# Editing a nanobody against a Sulfuriferula thioredoxin-like protein

The target was a thioredoxin-like fold domain-containing protein from Sulfuriferula: MKLTALFLMGILAWTGLSPARAATPNVPYSTNLKADAELAKSRGVPIMIMFGAPHCPYCERLLNEFLLPMRRNPEYAKKVLMRRVEVGSTQSLIDFDGKRTTQGDFARLHRIGLSPTIVVFDYRGNTVADPLVGLGPVDYYGGYLDAAIDAGLSKVASSKLAQRLN

The starting binder was a 120-residue nanobody: QVQLQESGGGLVQPGGSLRLSCAASGSIFILIYGGWYRQDPGKGRELVALIYNSGFTFYAGSVKGRFTISRDNAKNTVYLEMSSLKPEDTAVYYCNAQVALSPNSQREFWGQGTQVTVSS

Structure prediction before any mutation:
């Protein structure tokens, strides 16, 4: 009786009152870059990390205007694994080597001096392009992101080919 | 307090060359990108060239191969070398830059414009 009523109320709440299907899945924060790297390797894609901060309007614009639309596009799922890291955060993070650190210390290691900054890594944890520091003009920043993703794809493809030939 | 000062415009013959400069003055943490837009009479402002602090560049198709954008980070200056100039390149050229004032504060700035006229 109580479980049945709870299920009906839950179903109605979820099906009838949701104002937006655009409950857009956020770009997840990384908690384990070694696990992220294993996933990226299995998919043959680079890892794109957005380094951001709380209360950062340009970080919110980068997410809303570029990364979230790209994340919704299935063509980008074949091209890149997206993650966030928060500058200055004490939240736990396993790095590419499997060592325990924090999101803030990982950002400091990569000398992140401005939020937002995007860094593209291969699955070995090496950077594949210069950092994308700041946000560019809206109409032209997408091409900059694509160039960095494509460089990462080329690096990953070359690494897998070399590995098979050896 | 950041200001963009353009220089180098003027009148030039078809096939000629000009060098535009845009110097950013004031207290600057990082010059994120700099670039040039141009505006024809009766048209909107269009991008000519853009350069990021990494050196990554964009060019409008109409200028690719004839114009070169560069930056001098020590001087916070962006340059546009224009060669093989055509009458269609006649426009007011505006410097545009995004400047970080601090690690969490970024702003876009525009110059006042410099006239480039390509005419015999």
């Amino acid at each position: 009786m109580k479980l049945t009523a709870l299920f009906l109320m839950g179903i109605l709440a979820w099906t009838g009152l949701s104002p937006a299907r655009a409950a857009t899945p956020n770009v997840p924060y990384s908690t384990n870059l070694k696990a992220d790297a294993e996933l990226a390797k299995s998919r043959g894609v680079p890892i794109m990390i957005m380094f951001g901060a709380p209360h950062c309007p340009y970080c919110e614009r980068l997410l809303n205007e570029f990364l979230l639309p790209m994340r919704r596009n299935p063509e980008y799922a074949k091209k890149v694994l997206m993650r966030r890291v928060e500058v200055g955060s004490t939240q736990s993070l396993i790095d590419f080597d499997g060592k325990r650190t924090t999101q803030g210390d990982f950002a400091r290691l990569h000398r992140i001096g401005l939020s937002p900054t995007i860094v593209v890594f291969d699955y070995r944890g090496n950077t594949v392009a210069d950092p994308l520091v700041g946000l560019g003009p809206v109409d032209y920043y997408g091409g900059y992101l694509d160039a960095a993703i494509d460089a990462g794809l080329s690096k990953v493809a070359s690494s897998k080919l070399a590995q098979r030939l050896n | 307090q950041v200001q963009l000062q353009e220089s180098g415009g003027g009148l030039v013959q078809p096939g000629g060359s000009l060098r535009l400069s845009c110097a950013a003055s004031g207290s600057i943490f990082i010059l994120i990108y700099g670039g040039w837009y141009r505006q024809d009479p009766g048209k909107g402002r269009e991008l000519v060239a853009l350069i990021y602090n990494s050196g990554f560049t964009f060019y409008a198709g109409s200028v690719k191969g004839r114009f070169t954008i560069s930056r001098d980070n020590a001087k916070n200056t962006v340059y546009l070398e224009m060669s093989s100039l055509k009458p269609e390149d006649t426009a007011v050229y505006y410097c545009n830059a995004q400047v970080a004032l601090s690690p969490n504060s970024q702003r876009e700035f525009w110059g006042q414009g410099t006239q480039v006229t390509v005419s015999s």

The site combined target loops, chiefly G113–P116 and D130–Y140, with the helical residues Y58, Y141, G143, Y144 and A147. It offered tyrosine rings, nonpolar side chains and accessible backbone around its glycines.

All structures and binding outcomes here were computed, not measured. Numbering is sequential along each chain and follows no antibody scheme. Each design was made from the best one so far, called the parent, and edits always refer to the binder.

## Y52F

The Y52F edit seemed to help predicted binding. This CDR2 ring stayed against target G136 and Y144 and also reached P137, although binder P103 lost its backbone hydrogen bond to target S115. Removing the hydroxyl may have let the ring settle better on a largely nonpolar patch. The edit was kept.

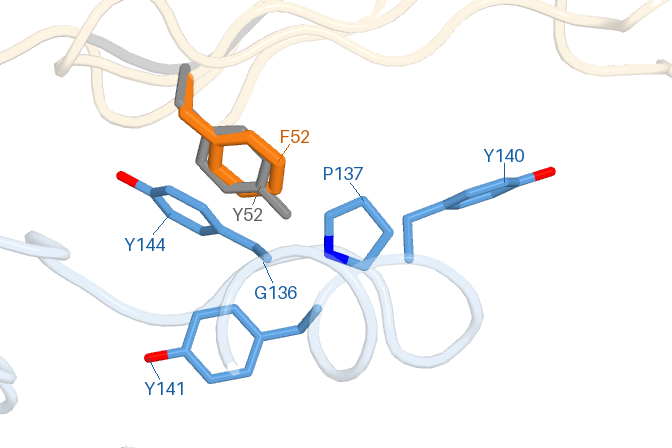
Y52F near target G136, P137 and Y144, with the old side chain gray, the new one orange and target residues blue. Only one of the repeated predictions is pictured each time, with dashes for its possible hydrogen bonds; the description keeps to bonds found in a majority of the models.

## F58V

With F58V, the modelled interaction was reinforced. In CDR2, phenylalanine had touched target Y140, G143 and Y144, whereas valine touched only Y140. Elsewhere, binder F29 met target G113, I32 met target G134, and P103 recovered its backbone bond. The smaller side chain perhaps allowed the other loops to seat better. F58V joined the parent.

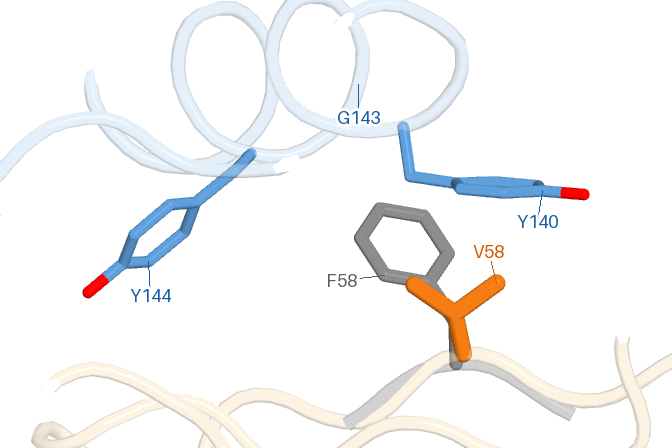
F58V beside target Y140, G143 and Y144.

## N53Y/S105R/Q106S

Predicted binding under N53Y/S105R/Q106S was impaired. Y53 in CDR2 made fuller contact with target V133, while position 105 in CDR3 still had no steady partner. Binder Q106 had hydrogen-bonded through its backbone to target Y58 and through its side chain to the target L135 backbone. Serine merely rested against Y58. Losing those bonds was a plausible cost, though no edit was isolated. The parent stayed.

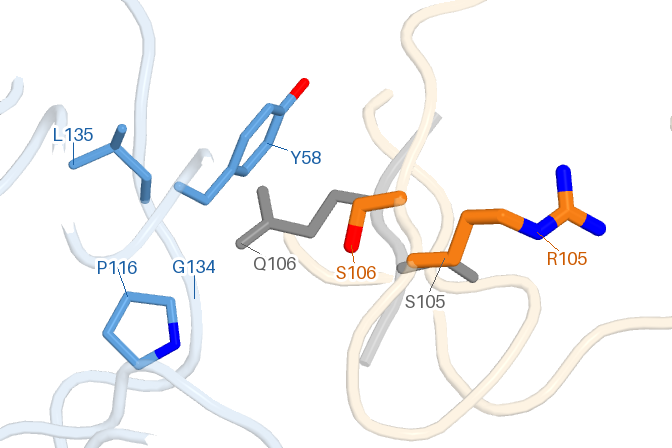
Q106S and S105R with target Y58, P116, G134 and L135.

## I30L/Y33L/N104V

Following I30L/Y33L/N104V, computed affinity decreased relative to the parent. In CDR1, Y33 had covered target G136 and P137, but leucine reached only P137. Binder positions 30 and 104 just grazed the target before and after. A flat ring may suit that glycine–proline stretch better, but the edits came together, and all were dropped.

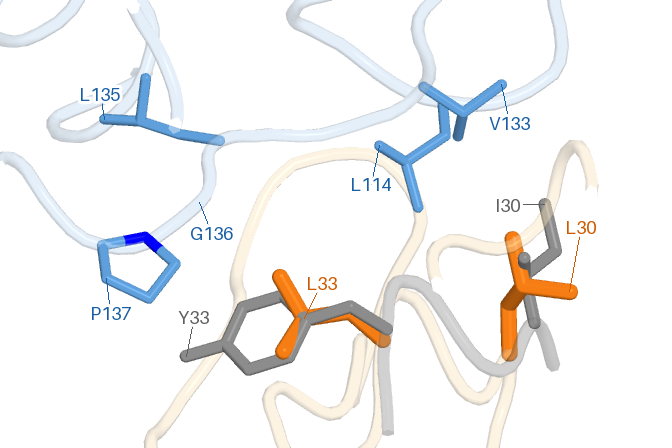
Y33L and I30L near target L114, V133, G136 and P137.

## P103S

The P103S design's predicted affinity stayed roughly level with the parent's. Both residues made the same backbone-to-backbone hydrogen bond from CDR3 to target S115, which probably explains why the side chain mattered little. The parent was retained.

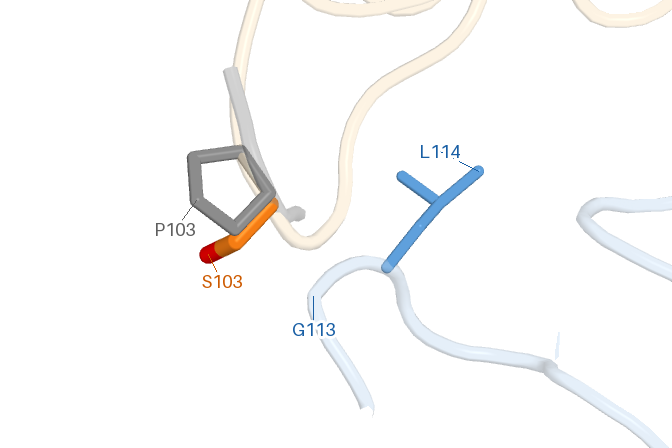
P103S beside target G113 and L114.

## Q98N/P103S/R107E

Expected affinity after Q98N/P103S/R107E stood above the parent's. Within CDR3, N98 gave up glutamine's hydrogen bond to target Y58, S103 kept the bond to target S115, and position 107 had no steady contact either way. These contacts do not explain the gain. Since P103S alone had been neutral, the other edits or the combination presumably mattered. All three were carried forward.

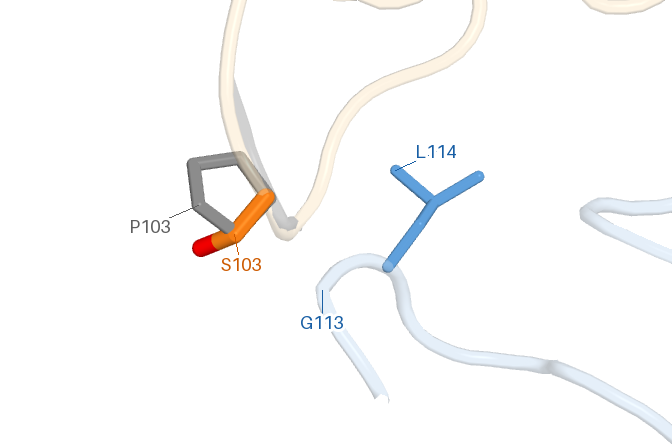
The P103S edit of this design, with target G113 and L114.

## F29G/V58F/S103I

F29G/V58F/S103I appeared to hurt modelled binding. Glycine at 29 removed a CDR1 contact with target G113, while I103 preserved the backbone bond. F58 again reached target G143 and Y144, but it reversed an earlier favorable edit, so its bulk may have contributed to the decline. None was kept.

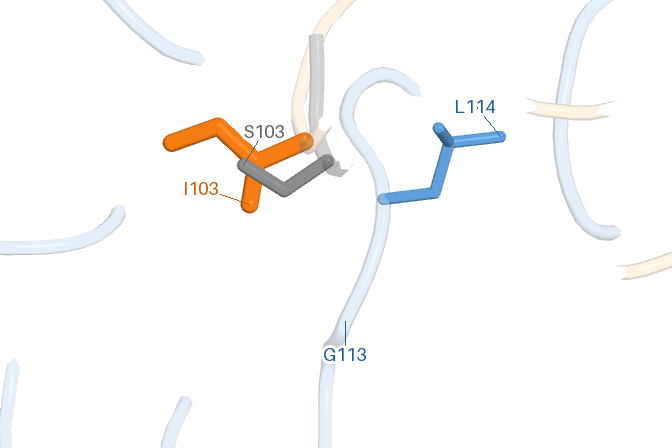
S103I next to target G113 and L114.

## Q106R

Q106R severely undermined the predicted interaction. Arginine stayed against target Y58 but traded target G134 and L135 for L114 and a hydrogen bond to the S115 backbone. Glutamine's hydrogen bonds disappeared, as did the bond between binder S103 and target S115. The longer, charged side chain apparently disrupted how CDR3 was anchored, and it was discarded.

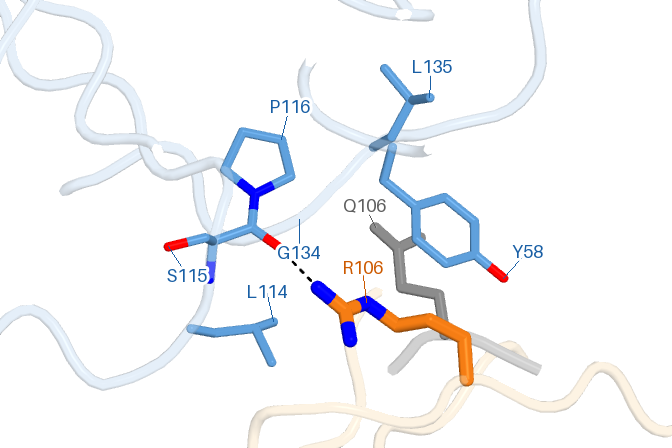
Q106R among target Y58, L114, S115, G134 and L135.

## S105T

Computed binding under S105T was essentially preserved. Serine and threonine both only brushed target L114, so the added methyl group likely had little to act on. Binder N53 gained a hydrogen bond to the target P131 backbone without evident benefit. The parent was unchanged.

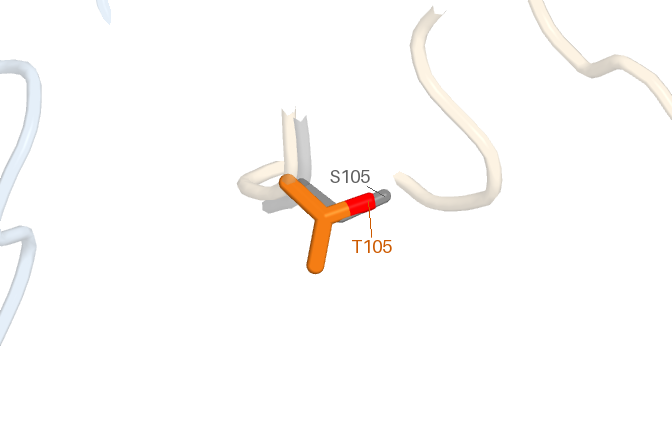
S105T, with no target residue close enough to be drawn.

## L50F/S102I/Q106I

Predicted affinity fell sharply after L50F/S102I/Q106I. In the parent, CDR2's L50 lay against target P137 and Y140, S102 skimmed target L114, and Q106 supplied its hydrogen bonds. The edited nanobody could not be placed reliably on the target, so there were no new contacts to interpret. The edits were dropped.

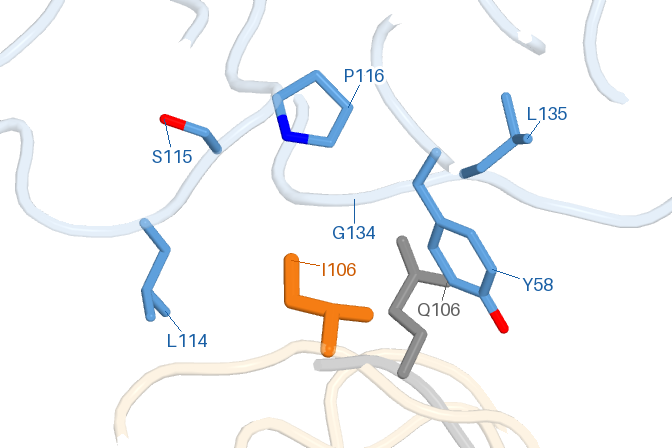
Q106I with target Y58, L114, S115, G134 and L135.

## F29H/Y33W/F56D

The F29H/Y33W/F56D design's expected affinity sank far below the parent's. H29 hydrogen-bonded to the target G113 backbone, and W33 still covered target G136 and P137. In CDR2, F56 had spanned target G143, Y144 and A147, but aspartate retained only Y144. A charge on this nonpolar helix face may have been costly, although the CDR1 edits could share the blame. The parent stayed.

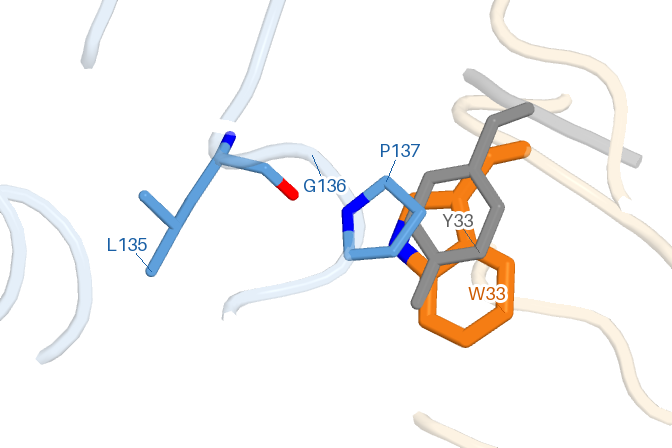
Y33W beside target L135, G136 and P137.

## F52Y/F56S/S103P

Modelled affinity after F52Y/F56S/S103P stood below the parent's. Y52 gained hydrogen bonds to the backbone of target V133 and G134 but left P137. S56 lost target G143 and A147, while P103 kept its backbone bond. The new polar contacts seemingly could not repay the lost nonpolar ones, and the design was set aside.

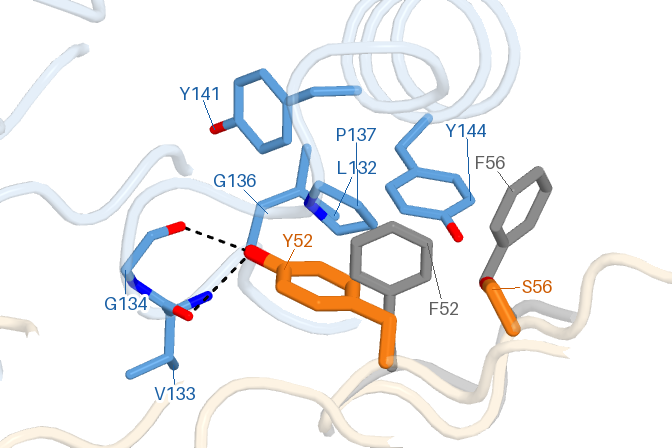
F52Y and F56S near target V133, G134, P137 and Y144.

## Q106F

Q106F seemed to weaken predicted binding. The ring touched target Y58, L114, S115 and G134, but glutamine's hydrogen bonds to Y58 and L135 were gone, and binder F29 and I32 lost their former contacts. Hydrophobic bulk appeared a poor substitute for well-placed polar groups. Q106 remained.

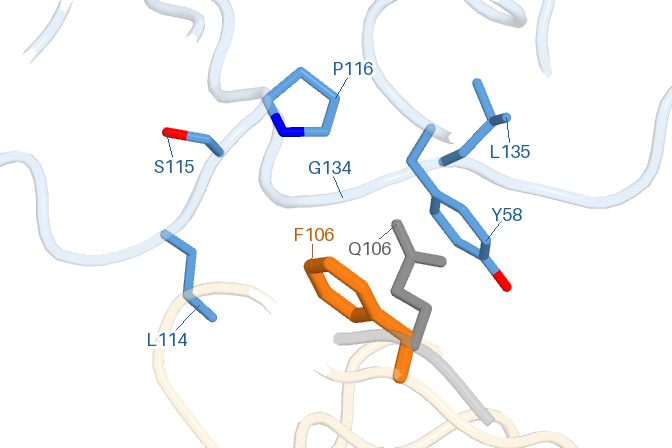
Q106F among target Y58, L114, S115, G134 and L135.

## S54N/F56K/S103P

With S54N/F56K/S103P, the computed interaction was badly undermined. N54 in CDR2 kept serine's hydrogen bond to target Y144 and added contact with D130, and P103 still bonded to target S115. K56 lost target G143 and A147, as aspartate and serine had. That pattern made the missing ring the likeliest cause, without isolating it. The edits were not kept.

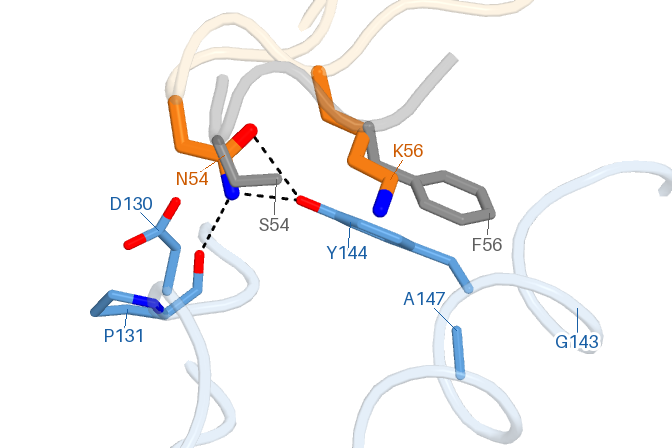
S54N and F56K near target D130, G143, Y144 and A147.

## F52L/A100I/S105T

Predicted binding under F52L/A100I/S105T was greatly impaired. L52 still touched target P137 and Y144, and I100 in CDR3 still touched target L114, while T105 had no steady contact. However, the nanobody shifted, separating binder F29 from target G113 and I32 from target L114, and breaking S54's bond to target Y144. S105T alone had been neutral, so altered shape at 52 or 100 was the likelier cause. The parent was retained.

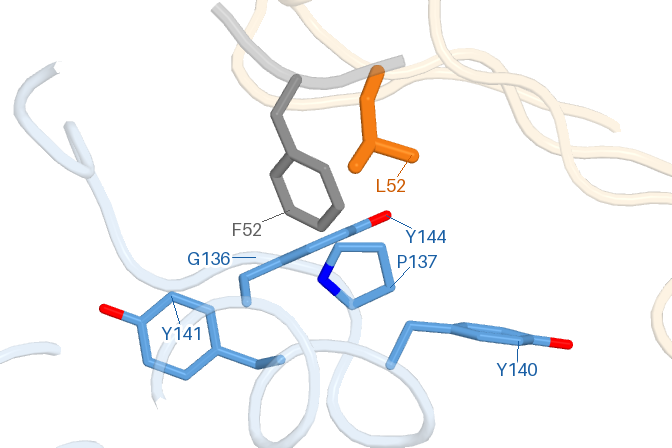
F52L beside target G136, P137, Y140, Y141 and Y144.

## The best design: Y52F/F58V/Q98N/P103S/R107E

The best design had a confidently modelled interface and far better predicted binding than the start: QVQLQESGGGLVQPGGSLRLSCAASGSIFILIYGGWYRQDPGKGRELVALIFNSGFTVYAGSVKGRFTISRDNAKNTVYLEMSSLKPEDTAVYYCNANVALSSNSQEEFWGQGTQVTVSS

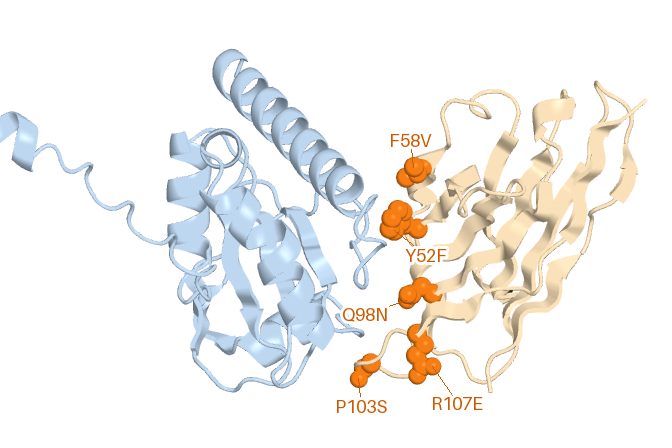
The final complex, with the target pale blue, the binder pale orange and side chains that differ from the start as orange spheres.

## What this target wants

The predictions favor a nonpolar surface over target G136, P137, Y140 and the G143–A147 helix face. On the binder, that means rings at Y33, F52 and F56, supported by L50 and framework L47, with a compact valine at 58. Single edits support the choices at 52 and 58, whereas the evidence for 33 and 56 comes from combinations.

Around that patch, the modelled interface uses binder F29, I32 and A100 against target G113 and L114, with hydrogen bonds from N53 to target V133 and from S54 to target Y144. The predictions particularly favor glutamine at binder 106, bridging target Y58 and the L135 backbone. Binder 103 bonds through its backbone and accepts proline or serine, while 105 accepts serine or threonine.

They disfavor replacing Q106, putting small polar or charged residues at 56, and restoring phenylalanine at 58, even though it touches more of the target.